Side-chain changes in a minibinder against a Woesebacteria heme-binding protein

The target was a heme-binding protein from Candidatus Woesebacteria, possibly a single domain of it.

Target sequence: MSERFQNKDWVRKLDMPNWVPINLEPNGLSSESNISESLEAMTDQAFALGLNRGVAFICYWPGNPGDSRKPQVTFKVTGDLERDPKPDKSGDIGTNYFGIAMSKLAYMLSTETDSGSGIRPVKNGEVSYRGGLILVTQEGSRICGGYSGGTEEQDLQIASKGLSRLIELAEGETS

Starting binder: PILDRLLSSRYSDIAQAILKLYFHLNRFVSGDQDVFIRIETSDGKVFDFDALELYREFRRSRRRS

Modelled complex:
Amino acid sequence: MSERFQNKDWVRKLDMPNWVPINLEPNGLSSESNISESLEAMTDQAFALGLNRGVAFICYWPGNPGDSRKPQVTFKVTGDLERDPKPDKSGDIGTNYFGIAMSKLAYMLSTETDSGSGIRPVKNGEVSYRGGLILVTQEGSRICGGYSGGTEEQDLQIASKGLSRLIELAEGETS
Amino acid sequence: PILDRLLSSRYSDIAQAILKLYFHLNRFVSGDQDVFIRIETSDGKVFDFDALELYREFRRSRRRS
């Protein structure tokens, strides 16, 4: 059975109820360059899967009492989101992958679970779609990575690629 | 103002998507919590802003109709 991130002990397997957090340097997880490289890994994977329109994100939310860093989220748009579909007869303006990505993130931050986990009903501003993966560090920080633009399986594959890259980069700073 | 920059740019659809979710920003900024947001567009432009500042701009603009 393959692990979700296929990386060391920083994993949360779908069939396991427990987190297995590892102690990573917070600077490595919140680094602008590391996040940018990780988002690039996500968009590269999206292109490899044949997706030409979507939104990738990575969020770092500090969790230890001594960490004064502001929570941060970076979105990377792929394709041409400037051409939103016209509304249909119900007033729906079509798929807004940026809005969906934000709604996945809202659920993940509130529940500390992957998007689409089903641990509770969604609230206003949340969605029940899979495609966002969350890690919780030993210090209590939350790292969220996700994608919106493919199927739920494709989005998870993309998110896993980016988070695995972020962990690799952060581990390189501690070794 | 951040909102004016986004709405007057060629990326107004992204700005409108963010505006559609304004009341959902409570998840990020309720109480004293703020969040730094970065958006990198497909053509490489970058928009940096604080979510609380954007929320306050939205509140101010709602009464100017």

All structures and binding effects here were computed, and would need experiments to confirm them.

The likely effect of Leu21 to Phe, in the binder's second helix, was stronger predicted binding. Leucine had touched only the target's Met102, whereas the ring also reached Leu105, Ala106 and Leu109, probably covering this hydrophobic helix face more fully. Elsewhere, binder Asp13 gained a salt bridge to target Arg83. This mutant became the running best.

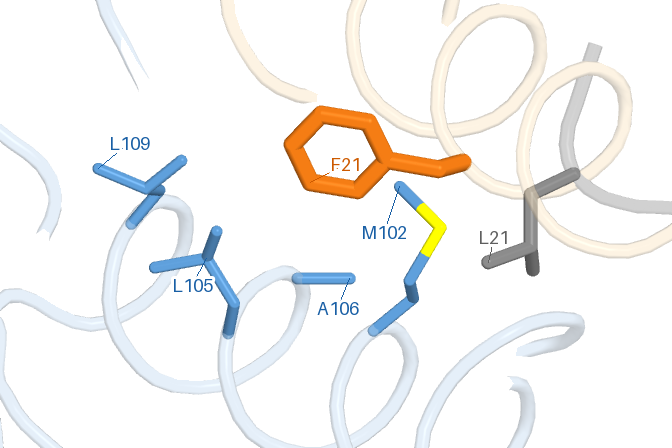
Leu21 to Phe beside target Met102, Leu105, Ala106 and Leu109, with the old side chain gray, the new one orange and target residues blue. Throughout, dashed lines are the polar contacts of just the one model drawn; only those that persist from model to model count as bonds in the text.

Ser42 to Asn, in a binder loop, seemed to leave predicted affinity intact. Serine had rested against the target's Thr78 and Gly79 and hydrogen-bonded to the Gly79 backbone, while asparagine only grazed Val77 and Gly79. That hydrogen bond was apparently dispensable, and the running best stood.

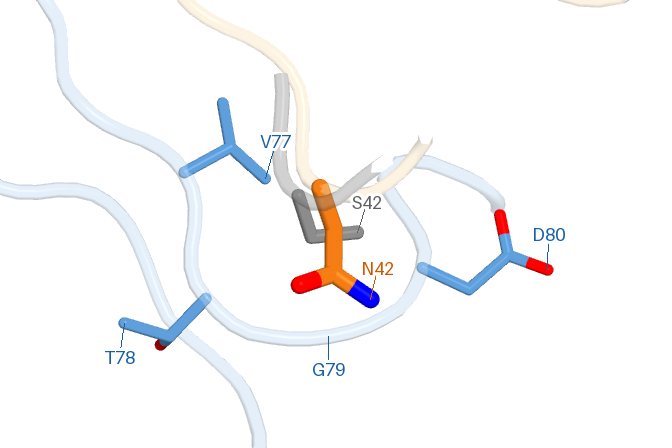
Ser42 to Asn near target Val77, Thr78, Gly79 and Asp80.

Where Arg10 to Gln was made in another binder loop, modelled affinity was preserved. The salt bridge to the target's Asp80 disappeared and contact with Glu82 became faint. Exposed charge pairs often add little because water competes for them, which may have applied here. Arg10 stayed.

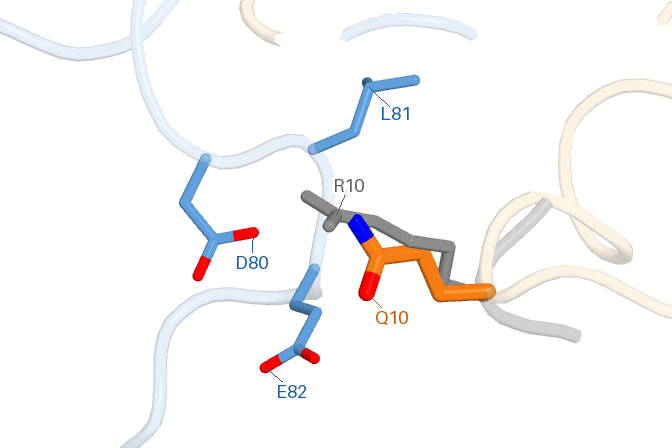
Arg10 to Gln near target Asp80, Leu81 and Glu82.

Val29 to Phe in the binder's second helix was expected to leave affinity about the same. The side chain traded the target's Ser110 for Leu109, so the extra bulk seemingly moved a contact without improving the fit. It was not kept.

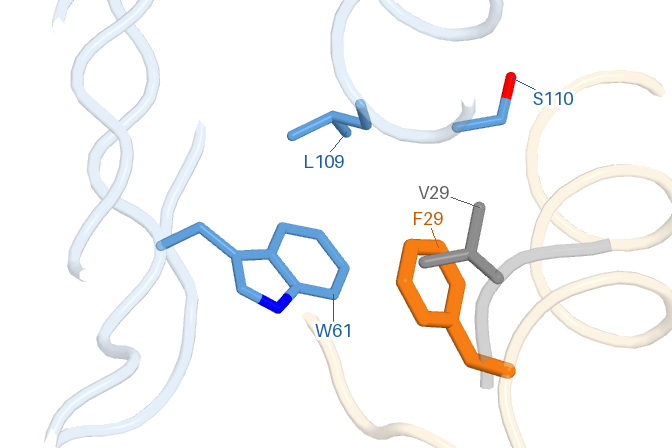
Val29 to Phe with target Trp61, Leu109 and Ser110.

In the models, Ile18 to Asp in the same helix appeared to compromise binding severely. Isoleucine had nestled against the target's Phe98 and Met102; aspartate held no lasting contact, and the binder shifted and lost its salt bridge to target Arg83. A charge was probably too costly to bury against those greasy side chains. The running best was unchanged.

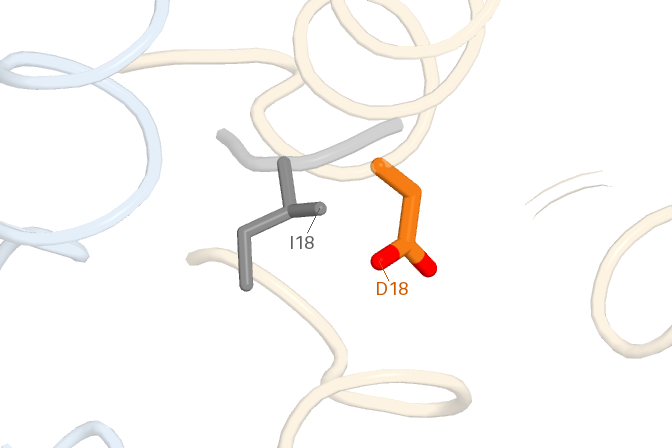
Ile18 to Asp, with the old binder overlaid on the new pose and no target residue close enough to draw.

Asp13 to Asn with Ile14 to Tyr, both in that helix, looked binding-neutral in the prediction. Asn13 gave up the salt bridge to the target's Arg83, and Tyr14 kept contact with target Phe98 but not Leu81. This region seemed fairly forgiving, though the effects could have offset each other. Neither substitution was kept.

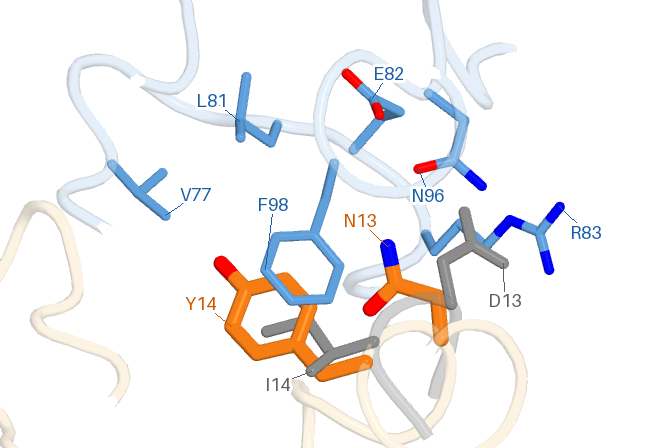
Asp13 to Asn and Ile14 to Tyr among target Val77, Leu81, Glu82, Arg83, Asn96 and Phe98.

The likely effect of His24 to Tyr with Arg38 to Glu was weaker predicted binding. On the binder's helix, Tyr24 lay against the target's Asn124 and Gly125, losing histidine's hydrogen bonds to Ser110 and Glu126. On its first strand, Glu38 kept the backbone pairing but put a negative charge beside target Glu32, formerly a salt-bridge partner. Either could explain the drop, and both were discarded.

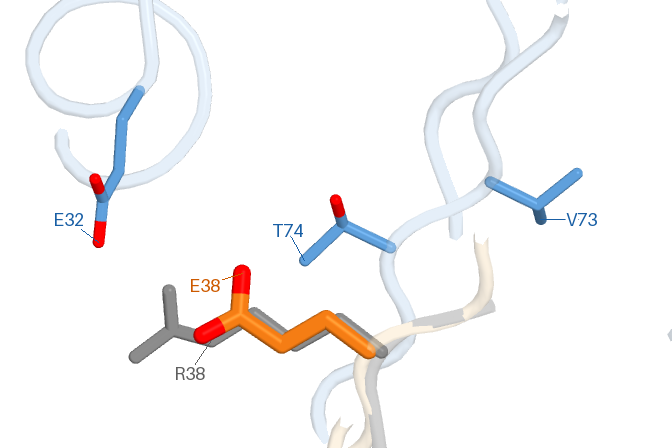
Arg38 to Glu beside target Glu32, Val73 and Thr74.

Ile18 to Gln with His24 to Asn seemed to diminish modelled affinity. Gln18 lost the target's Phe98 and Met102, Asn24 swapped the histidine's hydrogen bonds for one to the target's Gly125 backbone, and the binder moved. The result echoed aspartate at position 18, although Asn24 may have contributed. The running best held.

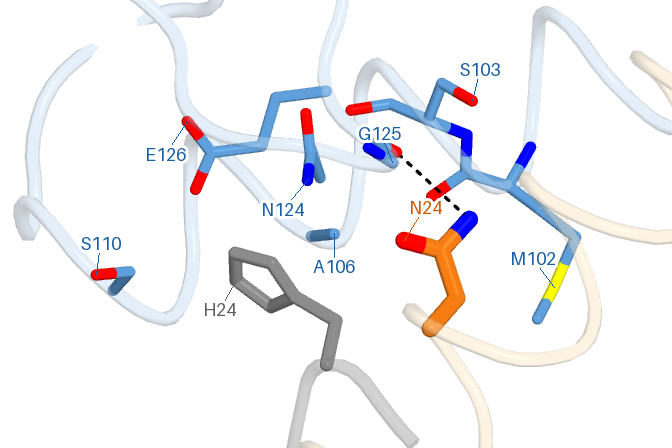
His24 to Asn among target Met102, Ser103, Ala106, Ser110, Asn124, Gly125 and Glu126.

Where Phe21 to Met and Val35 to Leu were made together, predicted affinity slipped. Met21 reached only the target's Met102, much like the original leucine. Leu35, in the loop before the binder's first strand, added target Gln72 and Val73 to Trp61 and Pro71. Losing the ring was the more plausible cause, though it was not isolated, and the pair was dropped.

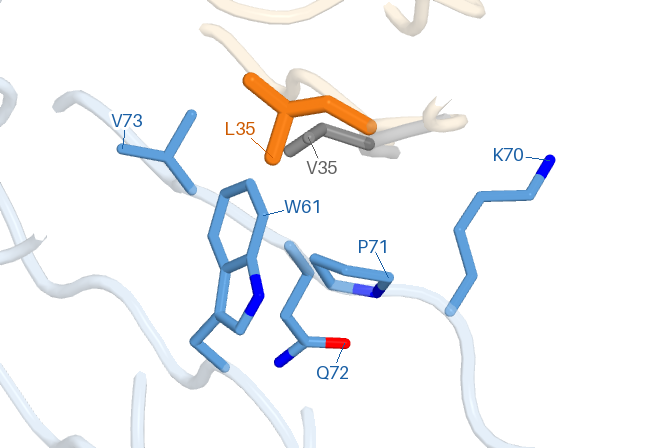
Val35 to Leu near target Trp61, Lys70, Pro71, Gln72 and Val73.

Ile18 to Met in the binder was expected to leave affinity intact. Methionine lost the target's Phe98 but stayed against Met102, suggesting that a flexible hydrophobic side chain could serve where aspartate had not. Ile18 was retained.

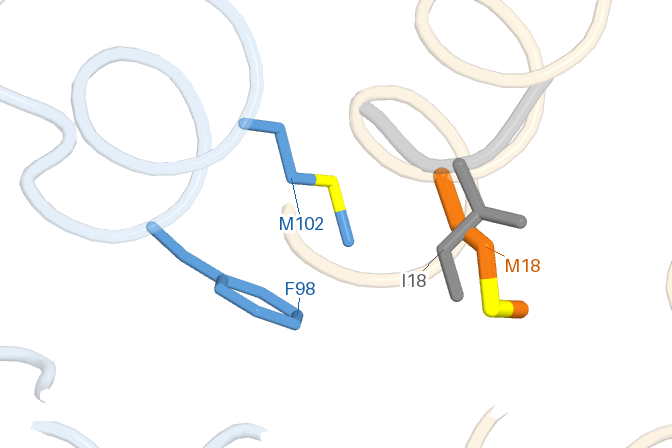
Ile18 to Met with target Phe98 and Met102.

In the calculations, Phe21 to Thr with Phe36 to Tyr appeared to compromise binding. The short Thr21 lost the target's Leu105, Ala106 and Leu109. Tyr36, on the binder's first strand, preserved the backbone hydrogen bonds to target Pro71 and Val73 and the contact with Gln72. Suspicion again fell on position 21, and neither change went forward.

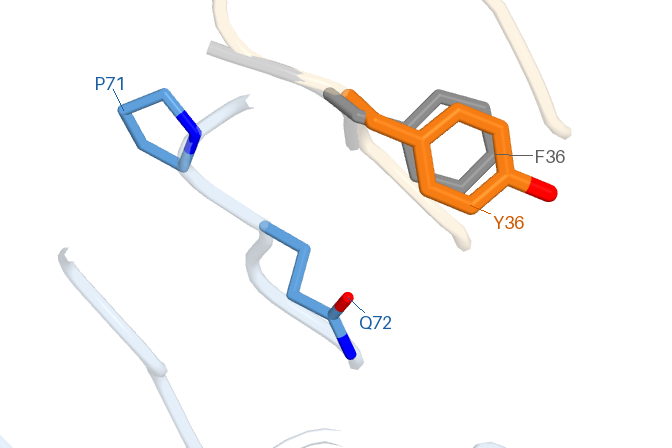
Phe36 to Tyr beside target Pro71 and Gln72.

Phe36 to Glu came out binding-neutral in the prediction. Even this very different side chain kept the same backbone bonds and still touched the target's Gln72, so the position probably worked mainly through its main chain. The running best stayed put.

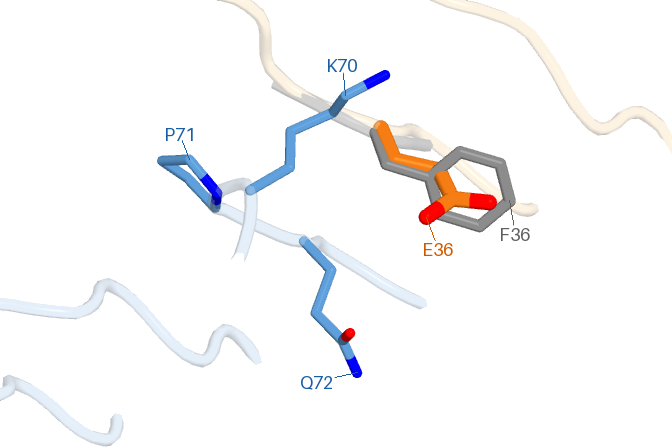
Phe36 to Glu near target Lys70, Pro71 and Gln72.

The likely effect of Arg10 to Lys with Ile37 to Gln was much weaker predicted binding. Lys10 made no stable contact with the target, and Gln37, on the binder's first strand, left target Phe75 for Val73. Since glutamine had been tolerated at position 10, the likelier culprit was a polar amide at position 37, where isoleucine had met an aromatic ring. Both were set aside.

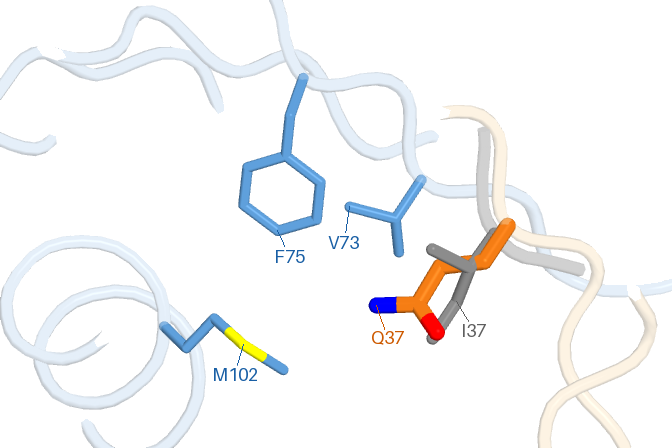
Ile37 to Gln with target Val73, Phe75 and Met102.

Ile18 to Trp with Ser42 to Trp seemed to diminish computed affinity sharply. Trp18 touched the target's Met102 but not Phe98, while Trp42 lay along target Thr78, Gly79 and Asp80. The binder shifted, losing contacts around target Leu81 to Arg83. One or both rings may have been too bulky, and the mutant was dropped.

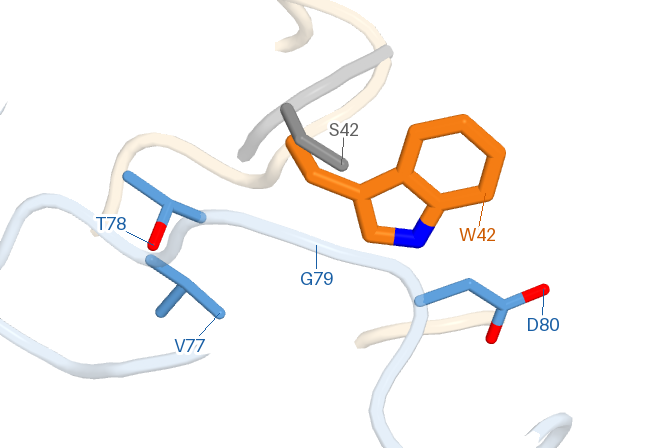
Ser42 to Trp along target Val77, Thr78, Gly79 and Asp80.

Where Ala17 to Ser and Phe28 to Asn were made, both in the binder's second helix, predicted affinity climbed. Ser17 kept alanine's contact with the target's Phe98 and added a hydrogen bond to Asn96. Asn28 hydrogen-bonded to target Lys123, which phenylalanine had merely leaned against. Polar groups plausibly suited these polar neighbors, but the credit could not be divided. This mutant became the running best.

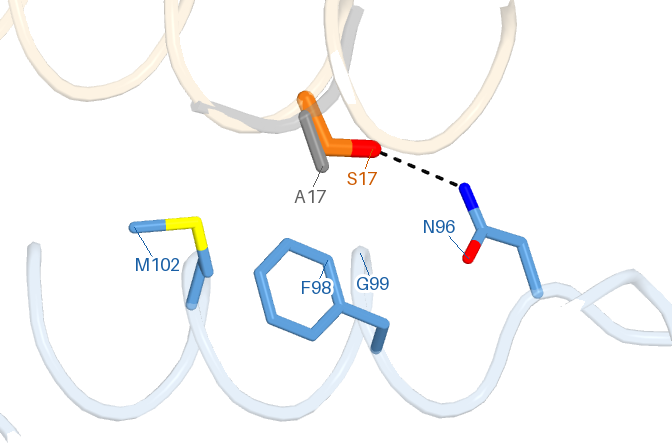
Ala17 to Ser near target Asn96, Phe98, Gly99 and Met102.

Ser9 to Arg with Phe36 to Leu in the binder was expected to lower affinity. Loop position 9 had no persistent target contact before or after, and Leu36 kept the strand pairing while also touching target Lys70. Small contacts changed elsewhere, but nothing clearly explained the loss. Neither was kept.

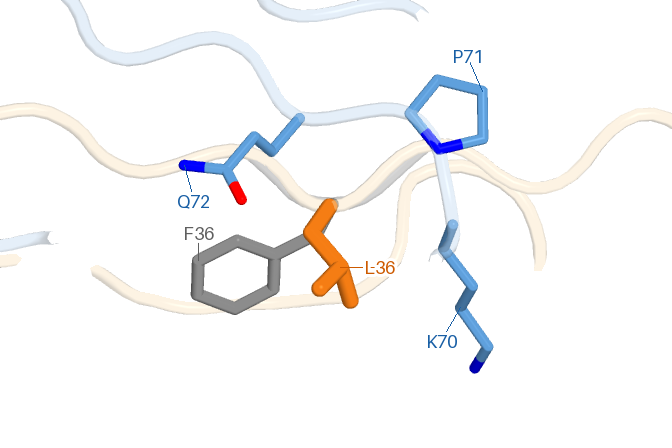
Phe36 to Leu beside target Lys70, Pro71 and Gln72.

In the models, Ser17 to Asn with Phe21 to Tyr appeared to compromise binding badly. Asn17 lost the target's Asn96 and Phe98, Tyr21 left the hydrophobic helix face for target Asn124, and the binder was displaced. Crowding at position 17 or an unwelcome hydroxyl at position 21 could have been responsible. The running best was unchanged.

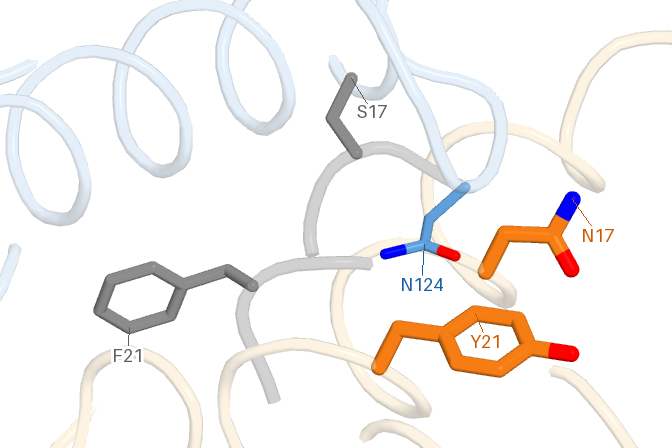
Ser17 to Asn and Phe21 to Tyr near target Asn124, with the old binder overlaid on the new pose.

The best design overall carried Leu21 to Phe, Ala17 to Ser and Phe28 to Asn. It was predicted to bind far better than the starting binder, with a confidently modelled interface.

Final binder: PILDRLLSSRYSDIAQSILKFYFHLNRNVSGDQDVFIRIETSDGKVFDFDALELYREFRRSRRRS

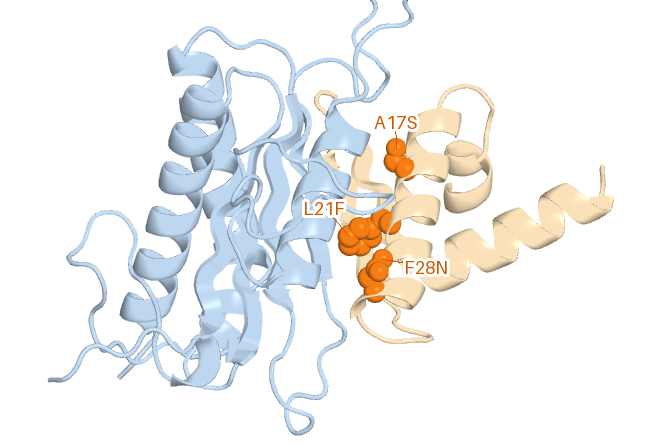
The final complex, with the target pale blue, the binder pale orange and side chains that differ from the start as orange spheres.

The predictions favored a hydrophobic center: binder Phe21 across the target's Met102, Leu105, Ala106 and Leu109, a medium-sized nonpolar residue at binder position 18 near target Phe98 and Met102, and binder Ile37 against target Phe75. Beside it, binder positions 36, 38 and 40 paired by their backbones with the target's Pro71 to Val77 stretch. Around the center, the models favored binder Ser17 and Asn28 together, hydrogen-bonded to target Asn96 and Lys123, and keeping binder His24 and Arg38 opposite target Glu126 and Glu32. Binder positions 10, 29, 36 and 42 each tolerated a lone substitution without gain.

The clearest thing the predictions disfavored was aspartate at binder position 18. On evidence from paired substitutions only, they also argued against glutamine at 18 or 37, replacing Phe21, tryptophans at 18 and 42, and a negative charge facing the target's Glu32.